# Designing a nanobody against RuvC

The target was the bacterial crossover junction endodeoxyribonuclease RuvC.

Target sequence: MIVLGIDPGTANTGYGVVAQRRGRVVALDGGVIETPAGQALERRLATIHRRLCELIAEHRPVAVAVEDLYFGANARSAFAVGQARGVVLLAAGQHDLACSSYTPQQIKSAVCGSGRAEKLQVQQMVQRLLSLTELPRPDHAADALAVAICHTNRAPLAAAMVSA

Starting nanobody, numbered sequentially along its chain: DVQLVESGGGLVHPGGSLRLSCAASGRTSSIYAMGWFRQAPGKDREFVAAIRLNLGITYYADSVQGRFTISRDNDKNSVYLQMNSLKPEDTAVYYCAAMDENLLPRREENYDYWGRGTQVTVSS

In silico complex, binder last:
């Protein structure tokens, strides 16, 4: 099972590609799609879309996983995340991929065993689970990998319960 | 600017080993990935191996998987290619390359900086 995890944002969209094999997870790819702040928004969103389609074509995931949108202290930041998230949903839909959303608490629980884990704890656990030689950086890449890991833990259980 | 200097090439018998080194200098803080490509006489340059410097994720061509290992040192400005169980078809000029955008590491066109290359010859 190959999962594309996304931490959406117009300036920085984190991505992580994780493969689950016999109860183990490995990282196939990871990084950040960066767009210049001075570039027109429609061009920034087009860049994000193009890069996502390239990742889907390269890795052929069976699912896309994203962090849930939540209201923050800054409405402009929430709007920007929503715009990038819409592009992720569009790319998944165009490729007939299911897109699942997870709360920060769900992601932390899946990765660390506690929904209240601190950011560094999540990063350390992502490094350990994926056998990365370095603490994952930047934060957006680490967050996207965590989302993908979360999906690998929840999707098999949900599918098994439905079948039963 | 980023400069890349390869070393460690040479002549070796089949089944032997070599270790290639690539040192990066200049504006190295912008490098996202480093990799190795090779070109045999009369053939196109092909991907060999790559590593994402910030994540440590490694990538290998199918033809070298299990025989070659890419790694980096602790100061992250140098990468190494350990080549074991060498075959005559591994004979080529090996190029170090670096990417200053977070693009797909297997694609030659995504690399911005290139070394001069080092010759590896595997011969009886």
């Amino acid at each position: 099972m190959i999962v594309l995890g996304i931490d959406p944002g117009t300036a920085n969209t984190g991505y992580g590609v994780v493969a689950q094999r016999r109860g183990r997870v490995v990282a196939l790819d990871g990084g950040v799609i960066e767009t210049p702040a001075g570039q027109a928004l429609e061009r920034r969103l087009a860049t994000i879309h193009r890069r996502l389609c390239e990742l889907i074509a390269e890795h052929r995931p069976v699912a896309v996983a994203v962090e849930d949108l939540y209201f923050g202290a800054n409405a402009r930041s929430a709007f920007a995340v929503g715009q990038a998230r819409g592009v992720v949903l569009l790319a998944a839909g165009q490729h007939d991929l299911a897109c699942s959303s997870y709360t920060p608490q769900q992601i932390k629980s899946a990765v660390c065993g506690s929904g209240r884990a601190e950011k560094l704890q999540v990063q350390q656990m992502v490094q350990r689970l994926l056998s990365l030689t370095e603490l994952p950086r930047p934060d957006h890449a680490a967050d996207a990998l965590a989302v993908a890991i979360c999906h690998t833990n929840r999707a098999p259980l949900a599918a098994a319960m439905v079948s039963a | 600017d980023v400069q890349l200097v390869e070393s460690g090439g040479g002549l070796v018998h089949p089944g032997g080993s070599l270790r290639l080194s690539c040192a990066a200098s200049g504006r190295t803080s912008s490098i996202y990935a480093m990799g190795w490509f090779r070109q045999a006489p009369g053939k196109d340059r092909e991907f060999v191996a790559a590593i994402r410097l910030n994540l440590g994720i490694t990538y290998y061509a199918d033809s070298v998987q299990g025989r070659f290992t890419i790694s980096r040192d602790n100061d992250k400005n140098s990468v190494y290619l350990q080549m074991n169980s060498l075959k005559p078809e591994d004979t080529a000029v090996y190029y170090c390359a670096a990417m200053d955008e977070n693009l797909l590491p297997r694609r030659e066109e995504n690399y911005d900086y290139w070394g001069r290359g080092t010759q590896v010859t595997v011969s009886s």

All structures and outcomes were computed rather than measured, with each change's effect inferred from the predicted interface.

Trial 1. For R52Q and L104G together, the model expected binding to fall sharply. In the binder's CDR2, R52 had formed a salt bridge with target D29 and hydrogen bonds to target Y15 and the G30 backbone. In CDR3, L104 had rested against target E58. Glutamine lacks arginine's charge and reach, and glycine has no side chain, so either change could explain why the variant could not be placed reliably.

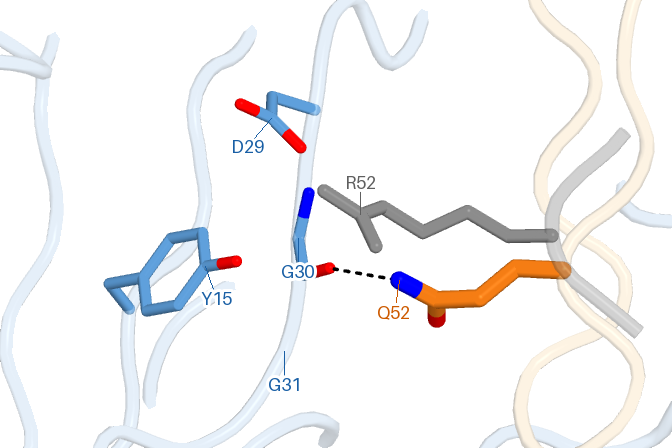
Binder R52Q near target Y15, D29 and G30, with the old side chain gray, the new one orange and target residues blue. In every panel, a dashed line is a polar contact in that particular model; the text goes by what most predictions agree on, which may be fewer bonds.

Trial 2. L104P rendered the binder far less potent in the prediction. Leucine had lain against E58 on a target helix, whereas the proline variant had no dependable pose. Proline is shorter and restricts the backbone, so it may have both removed that contact and bent CDR3.

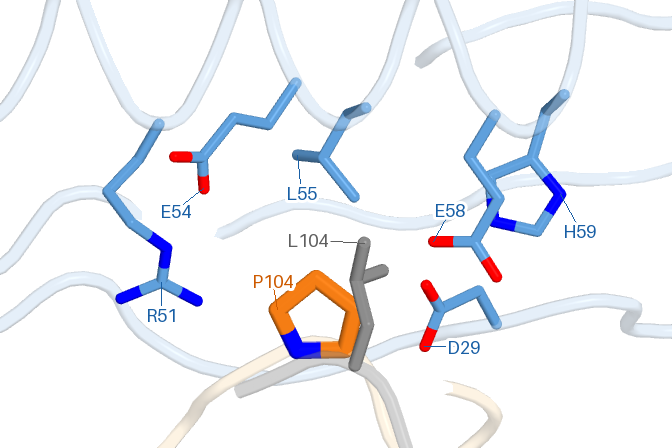
Binder L104P near target R51, E54, L55 and E58.

Trial 3. R107L, also in CDR3, appeared in the model to impair binding severely. The arginine had made a salt bridge with target E58, which uncharged leucine cannot do, and the binder's placement became uncertain. This suggested that the acidic side chain needed a positive partner. The starting design remained the best so far.

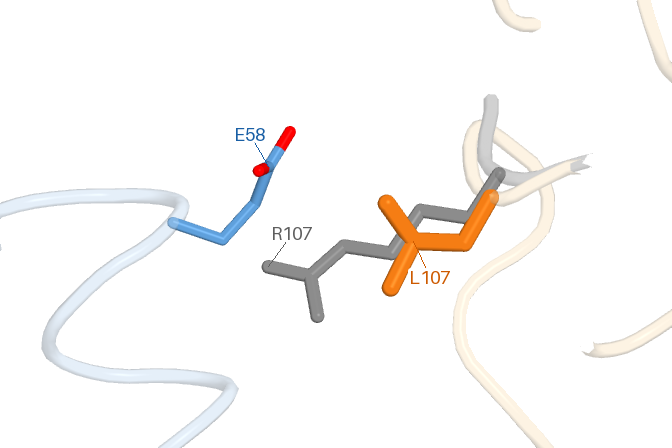
Binder R107L near target E58.

Trial 4. Compared with the best design so far, the binder carrying N54G showed a gain in predicted affinity. This CDR2 asparagine had hydrogen-bonded to the backbone of R137 in a target loop. Glycine made a hydrogen bond to the same residue directly from backbone to backbone. Its small size and flexibility probably let the two loops fit together more comfortably. N54G was carried forward.

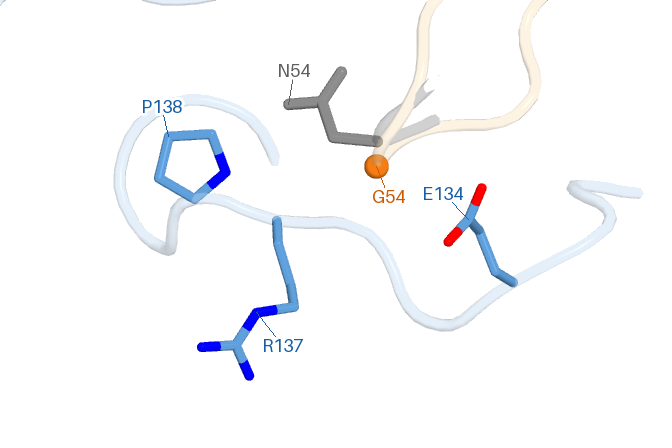
Binder N54G near target E134, R137 and P138.

Trial 5. The computed outcome for I57Y with N102L was a large loss of binding. Binder I57, in CDR2, had sat against A27 and D29 on a target strand. Binder N102, in CDR3, had touched target G31 and hydrogen-bonded to the V32 backbone, while its own backbone bonded to target Y15 and R51. The variant found no convincing pose. Tyrosine may have been too bulky, or leucine may have left polar groups unpaired, but the trial could not separate the two.

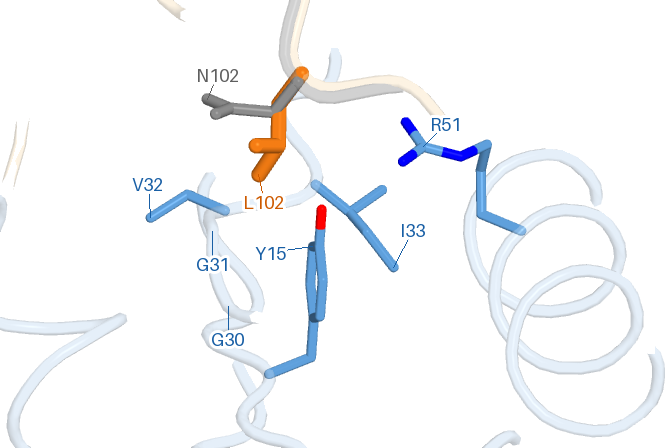
Binder N102L, laid onto the earlier design's pose, near target Y15, G31, V32 and R51.

Trial 6. For E109G, the model expected binding to hold about steady. Neither glutamate nor glycine at this CDR3 position made a lasting contact with the target, so there was apparently little to lose. The change was not kept.

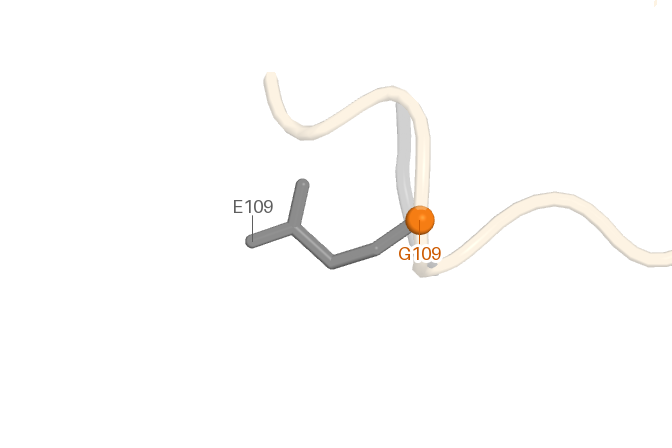
Binder E109G, with no target residue close enough to draw.

Trial 7. L55W was predicted to make the binder much less potent. This CDR2 leucine had nestled against target G30, P136 and A141, a largely nonpolar patch where a strand, a loop and a helix meet. With tryptophan, no trustworthy pose emerged. Tryptophan is also hydrophobic, so its size and shape were the likelier problem.

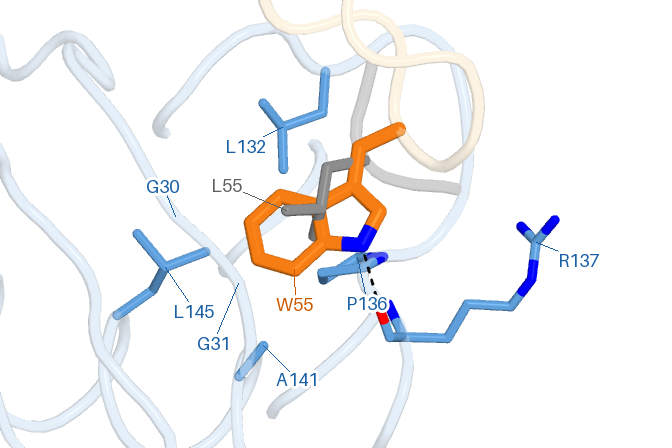
Binder L55W near target G30, P136 and A141.

Trial 8. D100G appeared to enhance binding in the model. This CDR3 position had no consistent contact with the target before or after, so contacts did not explain the gain. Removing a charge or freeing the backbone might have helped the loop adopt its bound shape. D100G joined N54G in the best design so far.

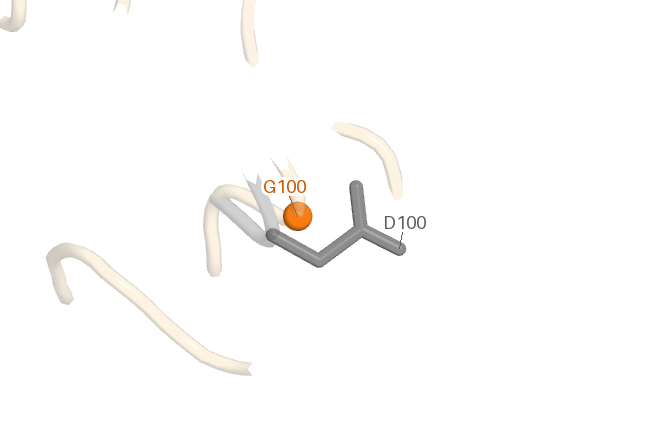
Binder D100G, with no target residue close enough to draw.

Trial 9. Against the best design so far, the binder carrying L55R showed a steep loss of predicted affinity. Leucine's fit against target G30, P136 and A141 gave way to an uncertain placement. Arginine is long, like tryptophan too large perhaps, and its charge would be costly to bury in a nonpolar patch.

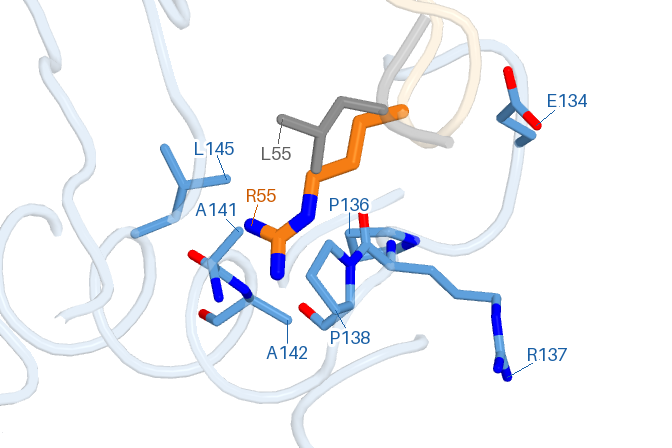
Binder L55R, laid onto the earlier design's pose, near target P136, R137, A141 and L145.

Trial 10. The predicted outcome for L55Y was a large loss. Again the binder could not be positioned with confidence once leucine was gone from the patch at target G30, P136 and A141. Tryptophan, arginine and tyrosine differ in chemistry but are all larger than leucine, which pointed to limited room as the shared cause.

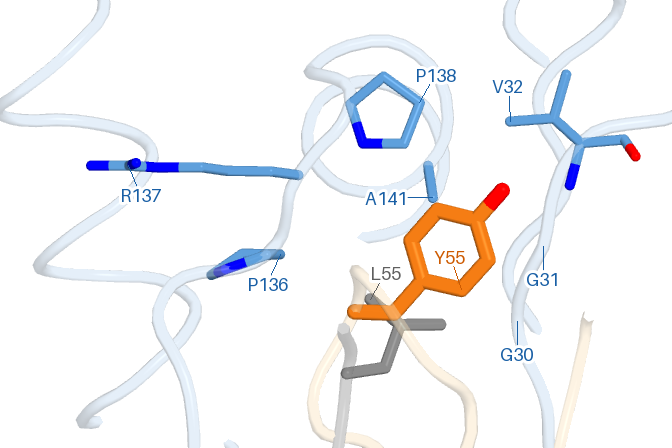
Binder L55Y near target G30, P136 and A141.

Trial 11. For Y59A, the model expected binding to stay about the same. This CDR2 tyrosine had leaned on target D29 and hydrogen-bonded to it, while alanine made no persistent contact. Elsewhere, binder L55 gained a contact with target R137, binder I57 one with target L145, and binder N102 a hydrogen bond to target Y15. These may have offset the loss, showing that a well-formed contact can still be dispensable. Y59 was retained.

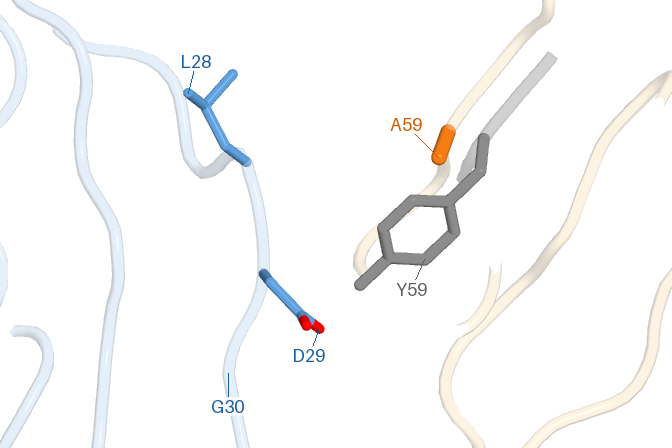
Binder Y59A near target L28, D29 and G30.

Trial 12. G54N with E109R rendered the binder far less potent in the prediction. The restored asparagine only grazed target L135, R137 and P138, and glycine's backbone hydrogen bond to R137 was gone. Binder position 109 stayed out of steady contact. The loss agreed with the preference for glycine in trial 4, although reversing the charge at 109 may also have contributed.

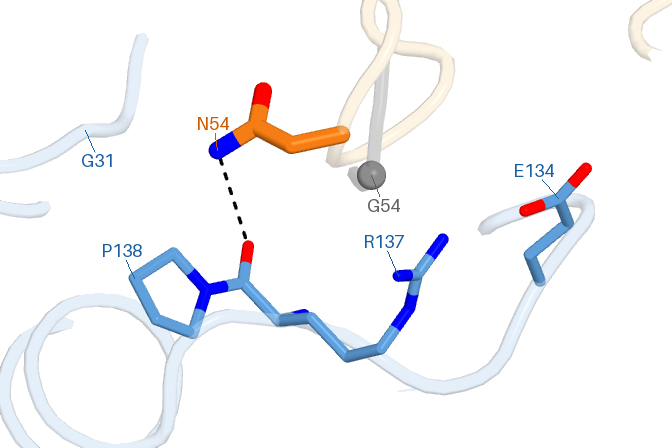
Binder G54N near target E134, R137 and P138.

Trial 13. R52V appeared to impair modelled binding greatly. Short, nonpolar valine could replace neither arginine's salt bridge with target D29 nor its hydrogen bonds to target Y15 and G30, and the pose became unreliable. Unlike trial 1, this change stood alone, so it showed that R52 mattered in its own right.

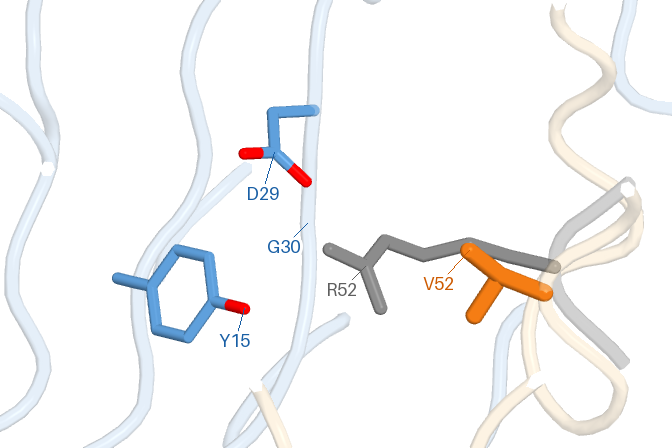
Binder R52V near target Y15, D29 and G30.

Trial 14. Compared with the best design so far, the binder carrying I31L and N102S gained predicted affinity. Position 31, in CDR1, had no regular target contact with either residue. In the preceding design, binder N102 had made only a backbone hydrogen bond to target R51. Serine kept that bond, hydrogen-bonded to target Y15 through both backbone and side chain, bonded to the V32 backbone, and fitted against Y15, G31 and V32. The contacts pointed to serine, but this trial alone could not assign credit. Both changes were carried forward.

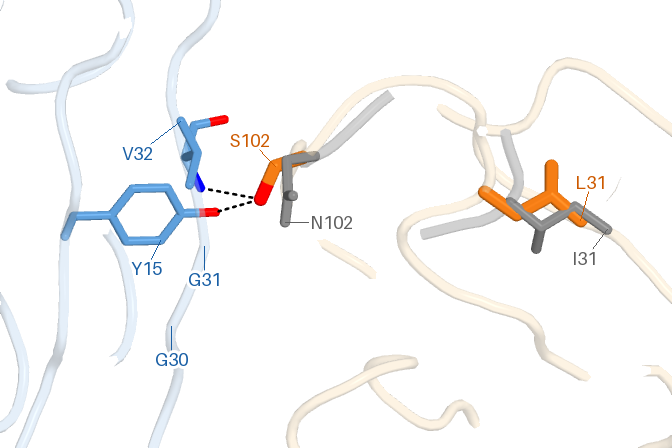
Binder N102S and I31L, with target Y15, G30, G31 and V32.

Trial 15. The computed outcome for S102N, against the best design so far, was a loss. Asparagine still touched target G31 and hydrogen-bonded to R51 and the V32 backbone, but the contacts with Y15 disappeared. Because binder L31 stayed in place, this trial isolated serine's benefit. A small polar side chain probably suited the site better than either the larger asparagine or the nonpolar leucine of trial 5.

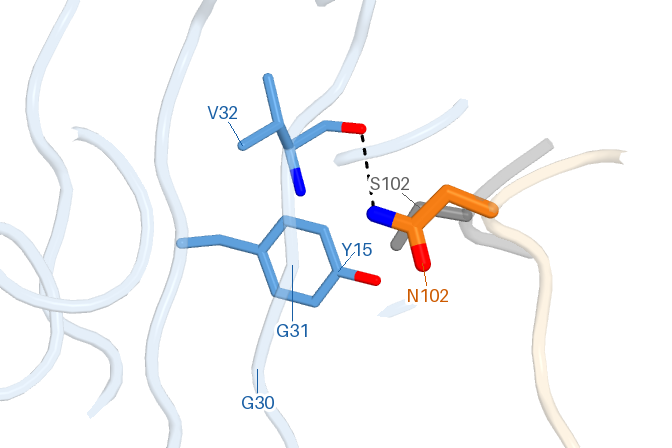
Binder S102N near target Y15, G31 and V32.

Trial 16. For G56A with I57R, the model expected binding to drop steeply. In CDR2, G56 had just brushed target T133 and E134, and I57 had lain against target A27 and D29. The variant had no well-defined pose. Alanine may have strained the loop, or arginine may have fitted poorly despite the nearby negative charge of D29. As in trial 5, the paired changes left the role of I57 unresolved.

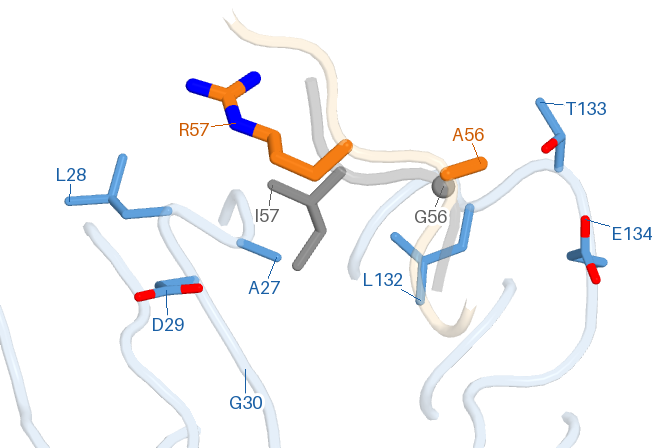
Binder I57R and G56A near target A27, D29, T133 and E134.

The best design overall came from trial 14 and carried I31L, N54G, D100G and N102S. Its predicted binding was far better than that of the start, and its interface was modelled with confidence.

Final sequence: DVQLVESGGGLVHPGGSLRLSCAASGRTSSLYAMGWFRQAPGKDREFVAAIRLGLGITYYADSVQGRFTISRDNDKNSVYLQMNSLKPEDTAVYYCAAMGESLLPRREENYDYWGRGTQVTVSS

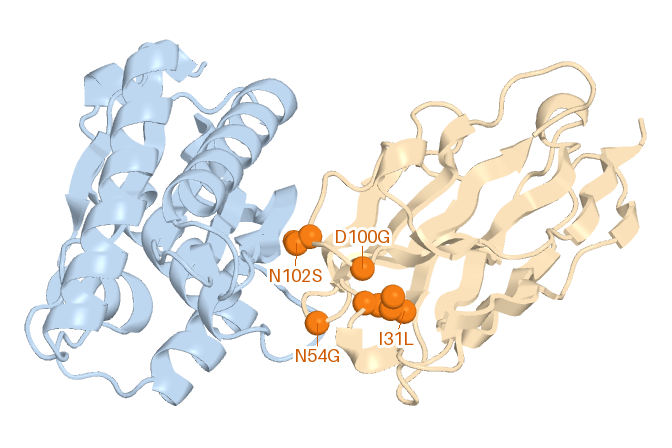
The final complex, with the target pale blue, the binder pale orange and the side chains that differ from the start as orange spheres.

For this target, the predictions favored a close fit of CDR2 and CDR3 against the strand around D29 to V32. In CDR2, they favored arginine at 52 to engage target Y15, D29 and G30, and glycine at 54 to meet the R137 backbone. Binder position 55 suited a medium-sized hydrophobic side chain, leucine, against target G30, P136 and A141.

In CDR3, the predictions favored a small polar serine at 102 beside target Y15 and V32, leucine at 104 against target E58, and a positive charge near E58. Arginine at 107 mattered early, although binder R106 made that salt bridge in the final model. Glycine was preferred at 100 without a steady target contact. Binder Y32 with target E34, L103 with target R51, and framework R72 with target E134 also formed part of the final interface but were never tested.

The changes to avoid, by these predictions, were larger side chains at 55, proline at 104, a return to asparagine at 54 or 102, and nonpolar replacements for R52 or R107. Keeping G56 and I57 was the cautious choice, while Y59 and E109 each tolerated a smaller residue.